User: The target is a cell envelope integrity TolA C-terminal domain-containing protein from Vibrio mediterranei, possibly just one domain of it.

Target sequence: MRSIFFVALLIVSHSVSSQLESVESDVVKFGTIYTLIITNQLNVRGKYNGQNCKINLRLMDAGLNMQVKGVNIIDGFPSPHNTLCREALKVIASLEGLPKSDSAEVNSLLTNLNLTIVPE

Starting 65-residue minibinder: MELDVDRLERMLKYLSEEISDEEIIEIISELEKWAYRNGKVSEESLERLERIAIRVIEERERRSQ

Predicted starting complex, target first:
């Protein structure tokens, strides 16, 4: 309890520069979370052999979560038509929602993300 | 499909070389909330997720020694 109180006092004294770093860090954190969710849900029997898939993910703040509004393949190795990209699109189409930040500013930046999906 | 906790642990262990212990804990917390809301994880699996954060942090500290 005492440690939390001291941390809260320090947070109140942060500068605008510190606030920008927090926003950027949170955007990266949620991008990582989305990548982990998508990869976790890939077909376990898929053969992804060194493939990657770069996607543009468009989200909408739906209040309780972020909802997928659209997705495009930007690129992929060895091809944007590879198995990993096709399976990633299937996973994204089945998502019922994604986590959102407590910060409206962060959530506004989560509406249009570029993610790189790499199999484990 | 249910959250694959073993796959998640491996991915987080890889990431632990690039991000802080606090960030790992925050990521796991957000994944737990998402998985619970979407019916993707059992209570047992939630407990496993929490233990993963501890194991990842401990393993990173050991490698840094």
């Amino acid at each position: 309890m005492r440690s939390i109180f001291f941390v809260a006092l320090l947070i109140v004294s942060h500068s605008v520069s510190s606030q920008l770093e927090s926003v950027e860090s949170d955007v990266v954190k949620f991008g990582t979370i989305y990548t982990l969710i998508i990869t976790n849900q890939l077909n376990v029997r898929g053969k992804y052999n060194g493939q990657n898939c770069k996607i543009n993910l468009r989200l909408m703040d739906a209040g309780l979560n972020m909802q997928v509004k659209g997705v495009n393949i930007i690129d992929g190795f060895p091809s944007p038509h590879n198995t990993l990209c096709r399976e990633a699109l299937k996973v994204i189409a089945s998502l019922e929602g994604l986590p959102k930040s407590d910060s409206a500013e962060v959530n506004s930046l989560l509406t249009n993300l570029n993610l790189t999906i790499v199999p484990e | 499909m249910e959250l694959d906790v073993d796959r998640l642990e491996r991915m987080l262990k890889y990431l632990s070389e690039e991000i802080s212990d606090e960030e790992i804990i925050e990521i796991i917390s957000e994944l737990e909330k998402w998985a619970y809301r979407n019916g993707k994880v059992s209570e047992e699996s939630l407990e496993r997720l929490e233990r993963i954060a501890i194991r990842v942090i401990e393993e990173r500290e050991r490698r840094s020694q």

Where does the binder sit?

Advisor: Along a target helix bearing the nonpolar I33, L36 and I37, and against nearby loops. All structures and binding effects described here come from computation rather than experiment. From here on, residues belong to the binder unless marked as the target's.

User: What does L8->V + K40->R do in the first trial?

Advisor: L8 in helix 1 rests on target L36, and loop residue K40 grazes target Q41. The pair ranks far lower than the starting design. R40 keeps that faint contact, but V8 hardly reaches target L36. Lost packing is a plausible cause, though the swaps are not tested separately.

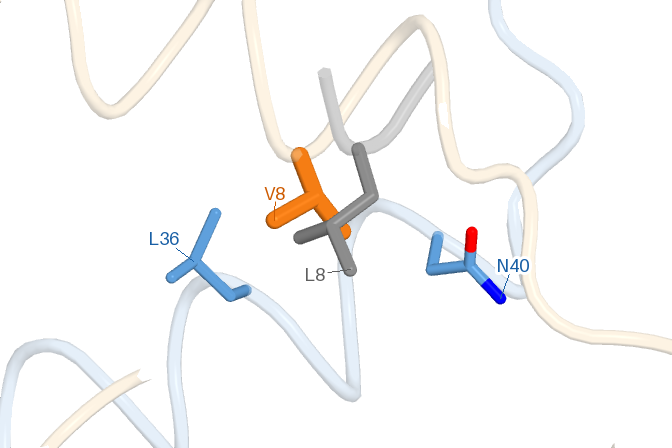
L8->V beside target L36 and N40, with the old side chain gray, the new one orange and target residues blue. Each close-up shows one of several predicted models, with close polar atoms joined by dashes; only those that persist from model to model count as bonds in the text.

User: And L3->K + I27->Q?

Advisor: Loop residue L3 lies against target N40, and I27 in helix 2 against target I33. These swaps are predicted to impair binding greatly, and no reliable pose emerges. Making two nonpolar contact residues polar may be responsible.

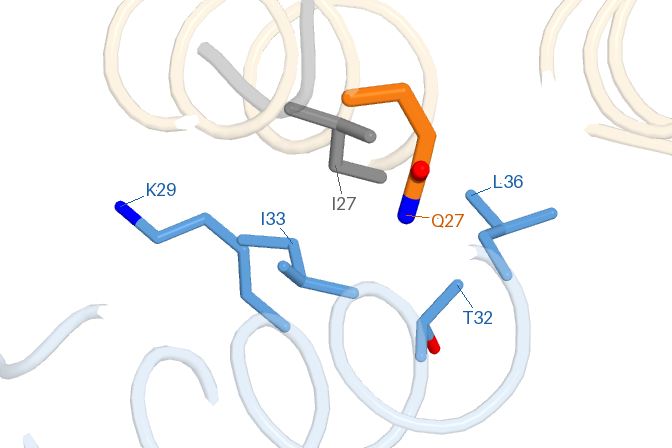
I27->Q overlaid on the earlier pose, near target K29, T32, I33 and L36.

User: What about L8->S + R37->E?

Advisor: L8 meets target L36, while R37 in helix 2 brushes target L64. The combination is computed to be highly unfavorable. The binder's placement becomes uncertain; small, polar serine probably cannot replace leucine's packing, and the charge reversal may contribute.

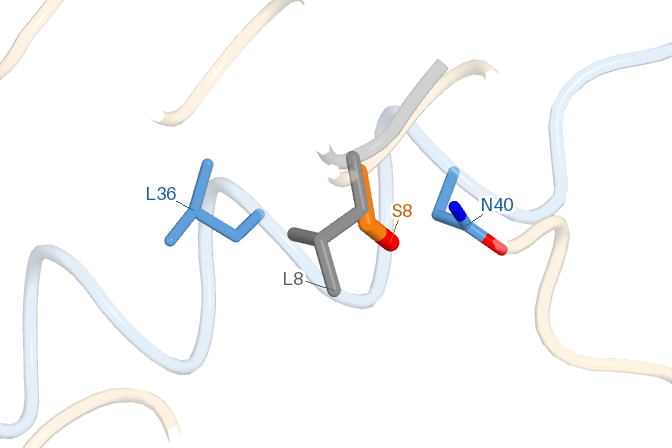
L8->S overlaid on the earlier pose, near target L36 and N40.

User: How does E30->I fare?

Advisor: E30 in helix 2 lies against target F30 and I33. The variant ranks far lower. Isoleucine keeps both contacts and adds target P99, but the binder shifts and R7 loses hydrogen bonds to the backbone of target T39 and N40. The local gain seems to cost more elsewhere.

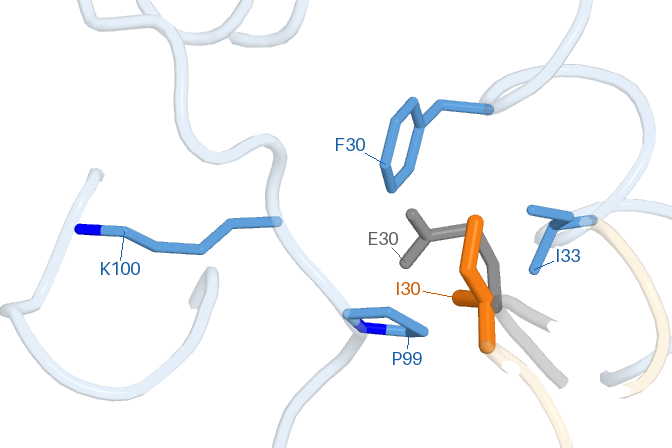
E30->I with target F30, I33 and P99.

User: What happens with L8->W + I27->M?

Advisor: L8 and I27 contact target L36 and I33, respectively. Replacing them this way is predicted to impair binding severely. W8 hydrogen-bonds to the backbone of target L36 and reaches target I37 and N40, while M27 adds target K29 and T32. However, R7 loses its bonds to the backbone of target N40 and L42, suggesting that added bulk displaces it.

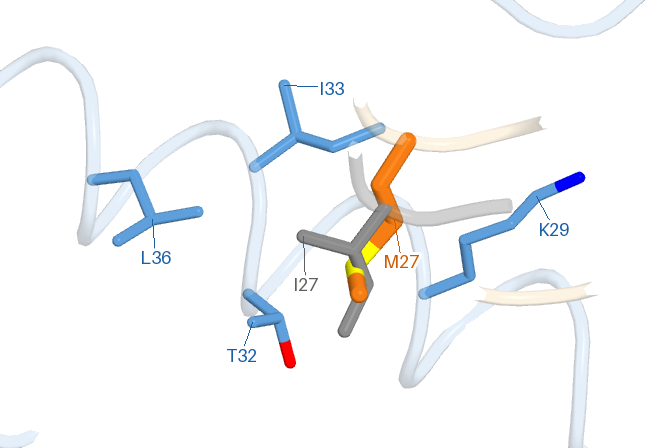
I27->M with target K29, T32, I33 and L36.

User: What about R7->Q?

Advisor: R7 in helix 1 hydrogen-bonds to the backbone of target T39, N40 and L42, and forms a salt bridge with target E120. The swap is computed to be unfavorable. Glutamine makes only a hydrogen bond to target N40, apparently too little to replace that network.

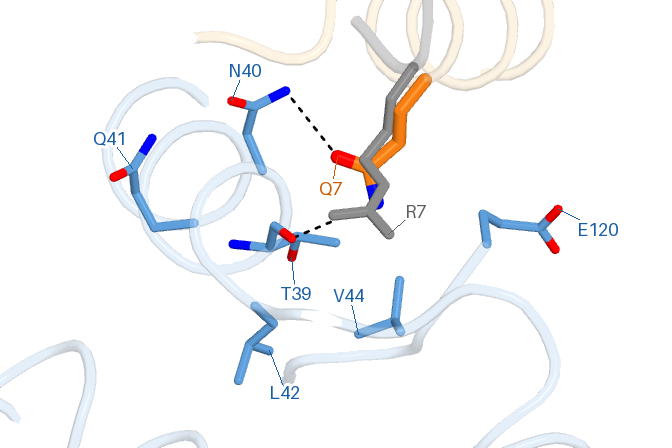
R7->Q with target T39, N40, L42 and E120.

User: And R7->D?

Advisor: This removes the same arginine network, yet ranks about level with the start. Aspartate forms a salt bridge with target R45, while M1, M11 and Y14 gain packing against target L95, N40 and E120, respectively. These contacts may compensate in a way glutamine's does not.

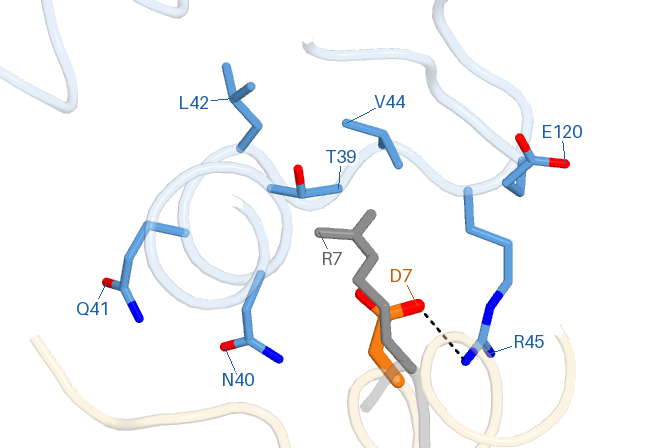
R7->D with target N40, R45 and E120.

User: What does E2->K do?

Advisor: E2, in the opening loop, only skims target N40 and Q41. The swap is predicted to improve binding, and this design becomes the running best. K2 makes a backbone hydrogen bond to target Q41, K40 pairs with target E96, and R7 trades its bond to target T39 for packing against target L42. A more positive binder may suit the acidic target E96.

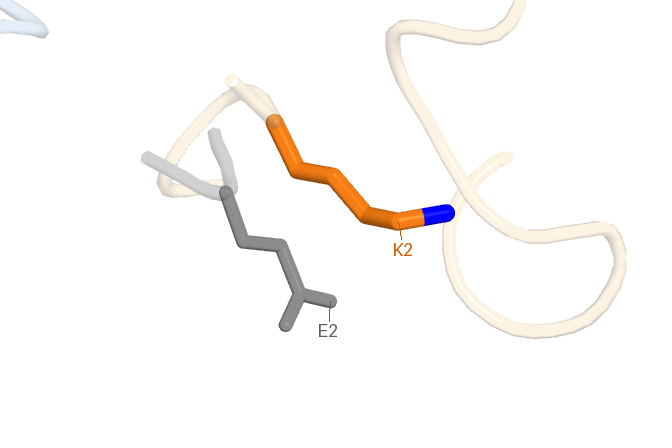
E2->K, with no target residue near enough to draw.

User: With K2 in place, what about L3->H + E26->R?

Advisor: L3 contacts target N40, and E26 in helix 2 forms a salt bridge with target K29. The pair ranks far lower than the running best and has no dependable pose. Arginine may repel target K29, although losing L3 could also matter.

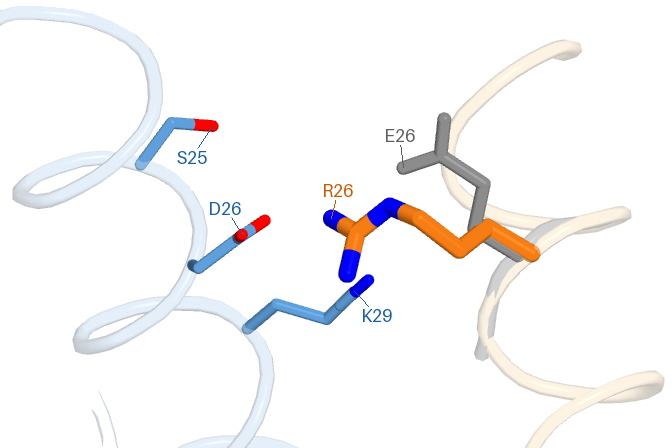
E26->R overlaid on the earlier pose, near target S25, D26 and K29.

User: And D4->E + Y14->F?

Advisor: Loop residue D4 makes a backbone hydrogen bond to target N40, and Y14 in helix 1 grazes target E120. Together the swaps are computed to be strongly unfavorable. E4 keeps the bond, F14 has no lasting target contact, and R7 loses its packing against target L42. These small changes do not explain so large a drop.

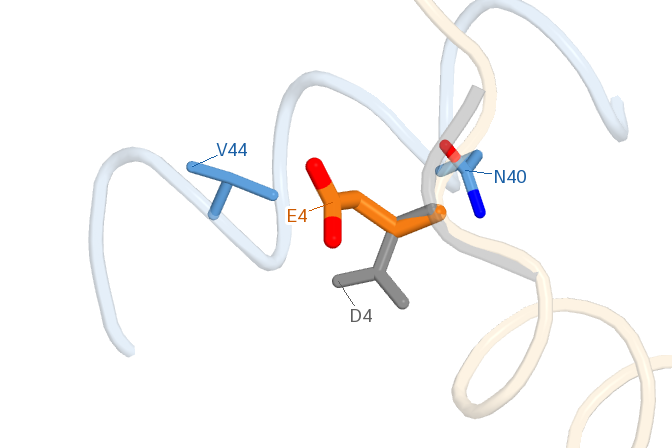
D4->E with target N40 and V44.

User: How about Y14->L + I19->F?

Advisor: Y14 brushes target E120, while loop residue I19 has no consistent target contact. The variant ranks higher, so both swaps join K2 in the running best. L14 remains marginal, but F19 settles against target V28 and T32. E23 gains a hydrogen bond to target S25 and R7 regains its bond to target T39, while K2 loses its bond. The aromatic ring plausibly extends the interface, though its effect is not isolated.

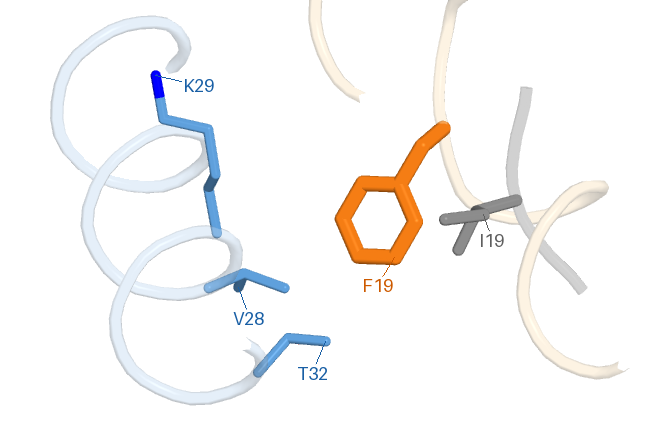
I19->F with target V28, K29 and T32.

User: What does W34->Y do?

Advisor: W34 in helix 2 nestles against target I37, Q41 and P99 and hydrogen-bonds to the backbone of target G97. Tyrosine is predicted to impair binding greatly. It contacts target I37, G97, L98 and P99 but lacks the hydrogen bond, suggesting that tryptophan's shape and ring NH suit this spot.

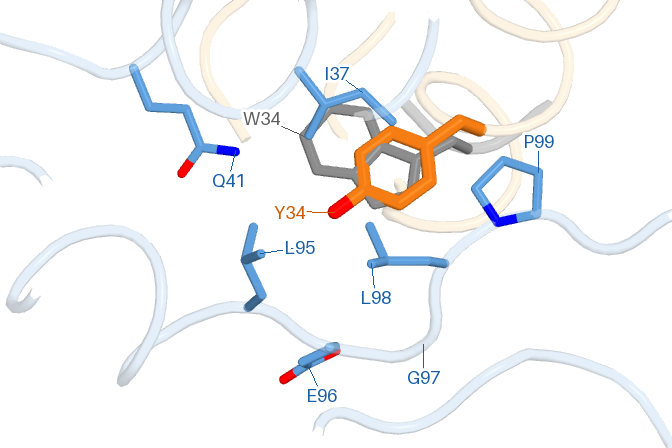
W34->Y with target I37, Q41, G97, L98 and P99.

User: And W34->L + N38->K?

Advisor: W34 holds those same contacts, and N38, one helical turn along, skims target E96 and G97. This pair ranks far lower, with no trustworthy placement. Losing the ring and its hydrogen bond is a likely cause, though lysine may contribute.

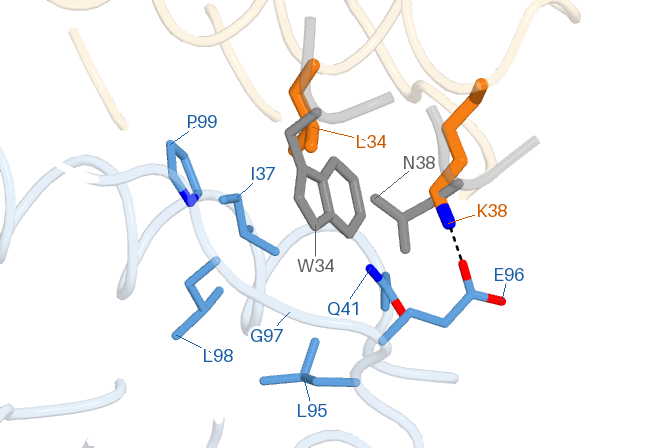
W34->L + N38->K with target I37, E96, G97 and P99.

User: What about M11->R?

Advisor: M11 in helix 1 touches target L36, T39 and E120. The swap is computed to be roughly neutral and is not kept. Arginine retains only target L36, where its long nonpolar stem may stand in for methionine.

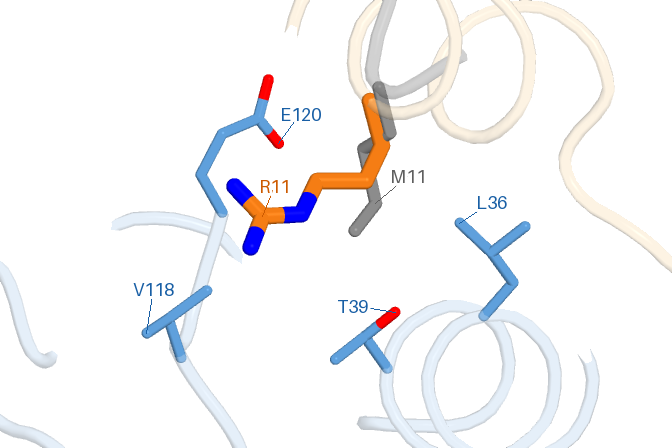
M11->R with target L36, T39 and E120.

User: And M11->R + L49->M?

Advisor: M11 has the contacts just described, while L49 in helix 3 has no stable contact with the target. The pair is predicted to improve binding, and both enter the running best. R11 lies against target L36 and E120, and M49 stays off the interface. Since R11 alone changes little, M49 appears to matter, by itself or with R11, perhaps through the binder's internal packing.

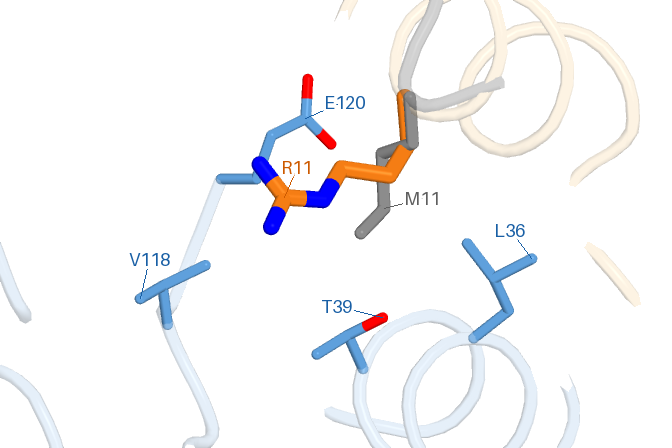
M11->R with target L36, T39, V118 and E120.

User: How does D4->T + K40->H fare?

Advisor: D4 has its backbone bond to target N40, and K40 lightly touches target Q41. The ranking is essentially unchanged, so the running best stands. T4 keeps the bond, and H40 makes no steady contact. New hydrogen bonds from K2 to target Q41 and R7 to target N43 may offset R7's lost bonds to target T39 and L42 and F19's lost contact with target V28.

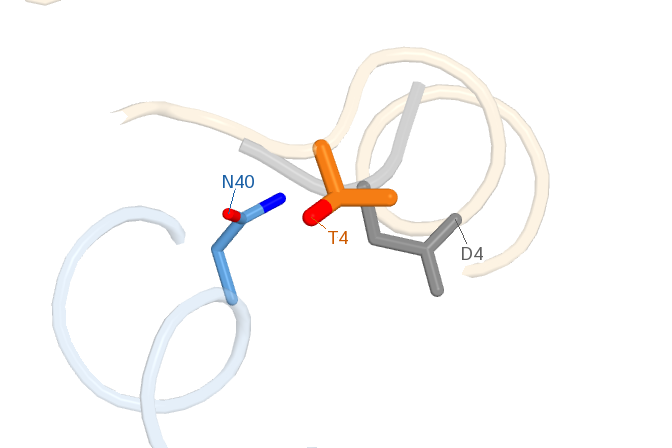
D4->T with target N40.

User: And D4->Y?

Advisor: Again, D4 starts with a backbone bond to target N40. This variant ranks lower. Tyrosine keeps the bond and adds packing against that residue, but R7 and F19 suffer the same losses as in the previous trial. The contacts do not clearly explain why the outcomes differ.

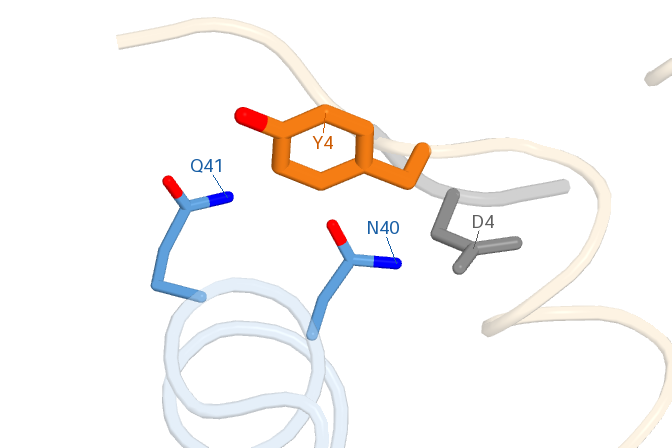
D4->Y with target N40 and Q41.

User: What does L31->A do?

Advisor: L31 in helix 2 sits against target I33, L36 and I37. Alanine is computed to be very unfavorable, leaving no reliable pose. Its methyl group is probably too small to cover this hydrophobic patch.

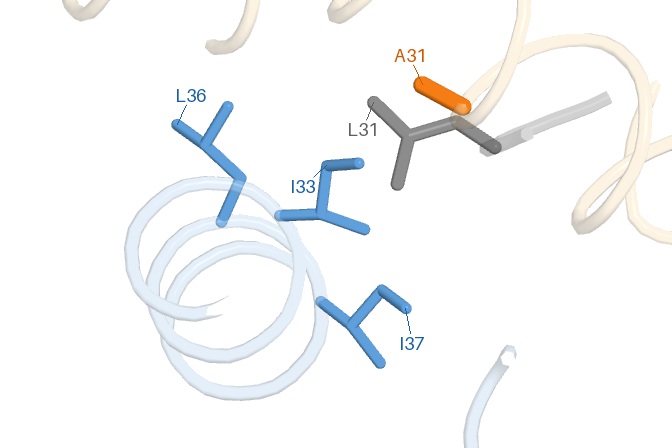
L31->A overlaid on the earlier pose, near target I33, L36 and I37.

User: Which design is best overall?

Advisor: The one carrying E2->K + M11->R + Y14->L + I19->F + L49->M. It ranks far higher than the start, and its interface is predicted with confidence.

Final sequence: MKLDVDRLERRLKLLSEEFSDEEIIEIISELEKWAYRNGKVSEESLERMERIAIRVIEERERRSQ

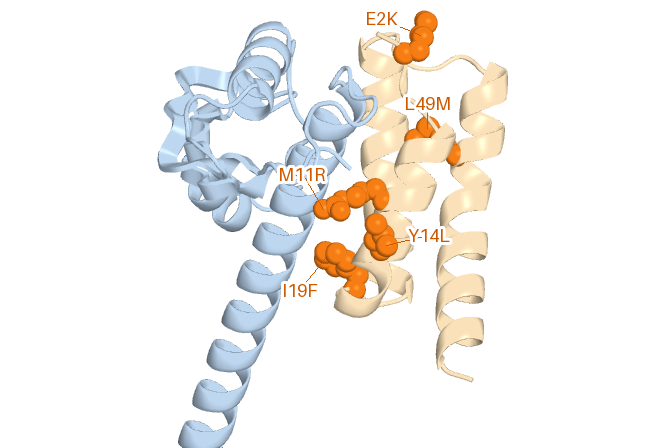
The final complex, with the target pale blue, the binder pale orange and side chains that differ from the start as orange spheres.

User: What does this target want from a binder?

Advisor: The predictions favor medium-sized aliphatic side chains at L8, I27 and L31, covering target I33, L36 and I37, and tryptophan at 34 to pack while bonding to target G97. Around that core, they favor keeping E26 opposite target K29, E30 against target F30, and L3 and D4 beside target N40. R7 ties into the target backbone, although aspartate ranks similarly through different contacts.

The predicted gains lie outside the core: lysine at 2, phenylalanine at 19 together with leucine at 14, and arginine at 11 together with methionine at 49. The predictions argue against shrinking core residues or making them polar, and against added packing that unsettles R7 or F19, since more contacts do not necessarily mean a better design.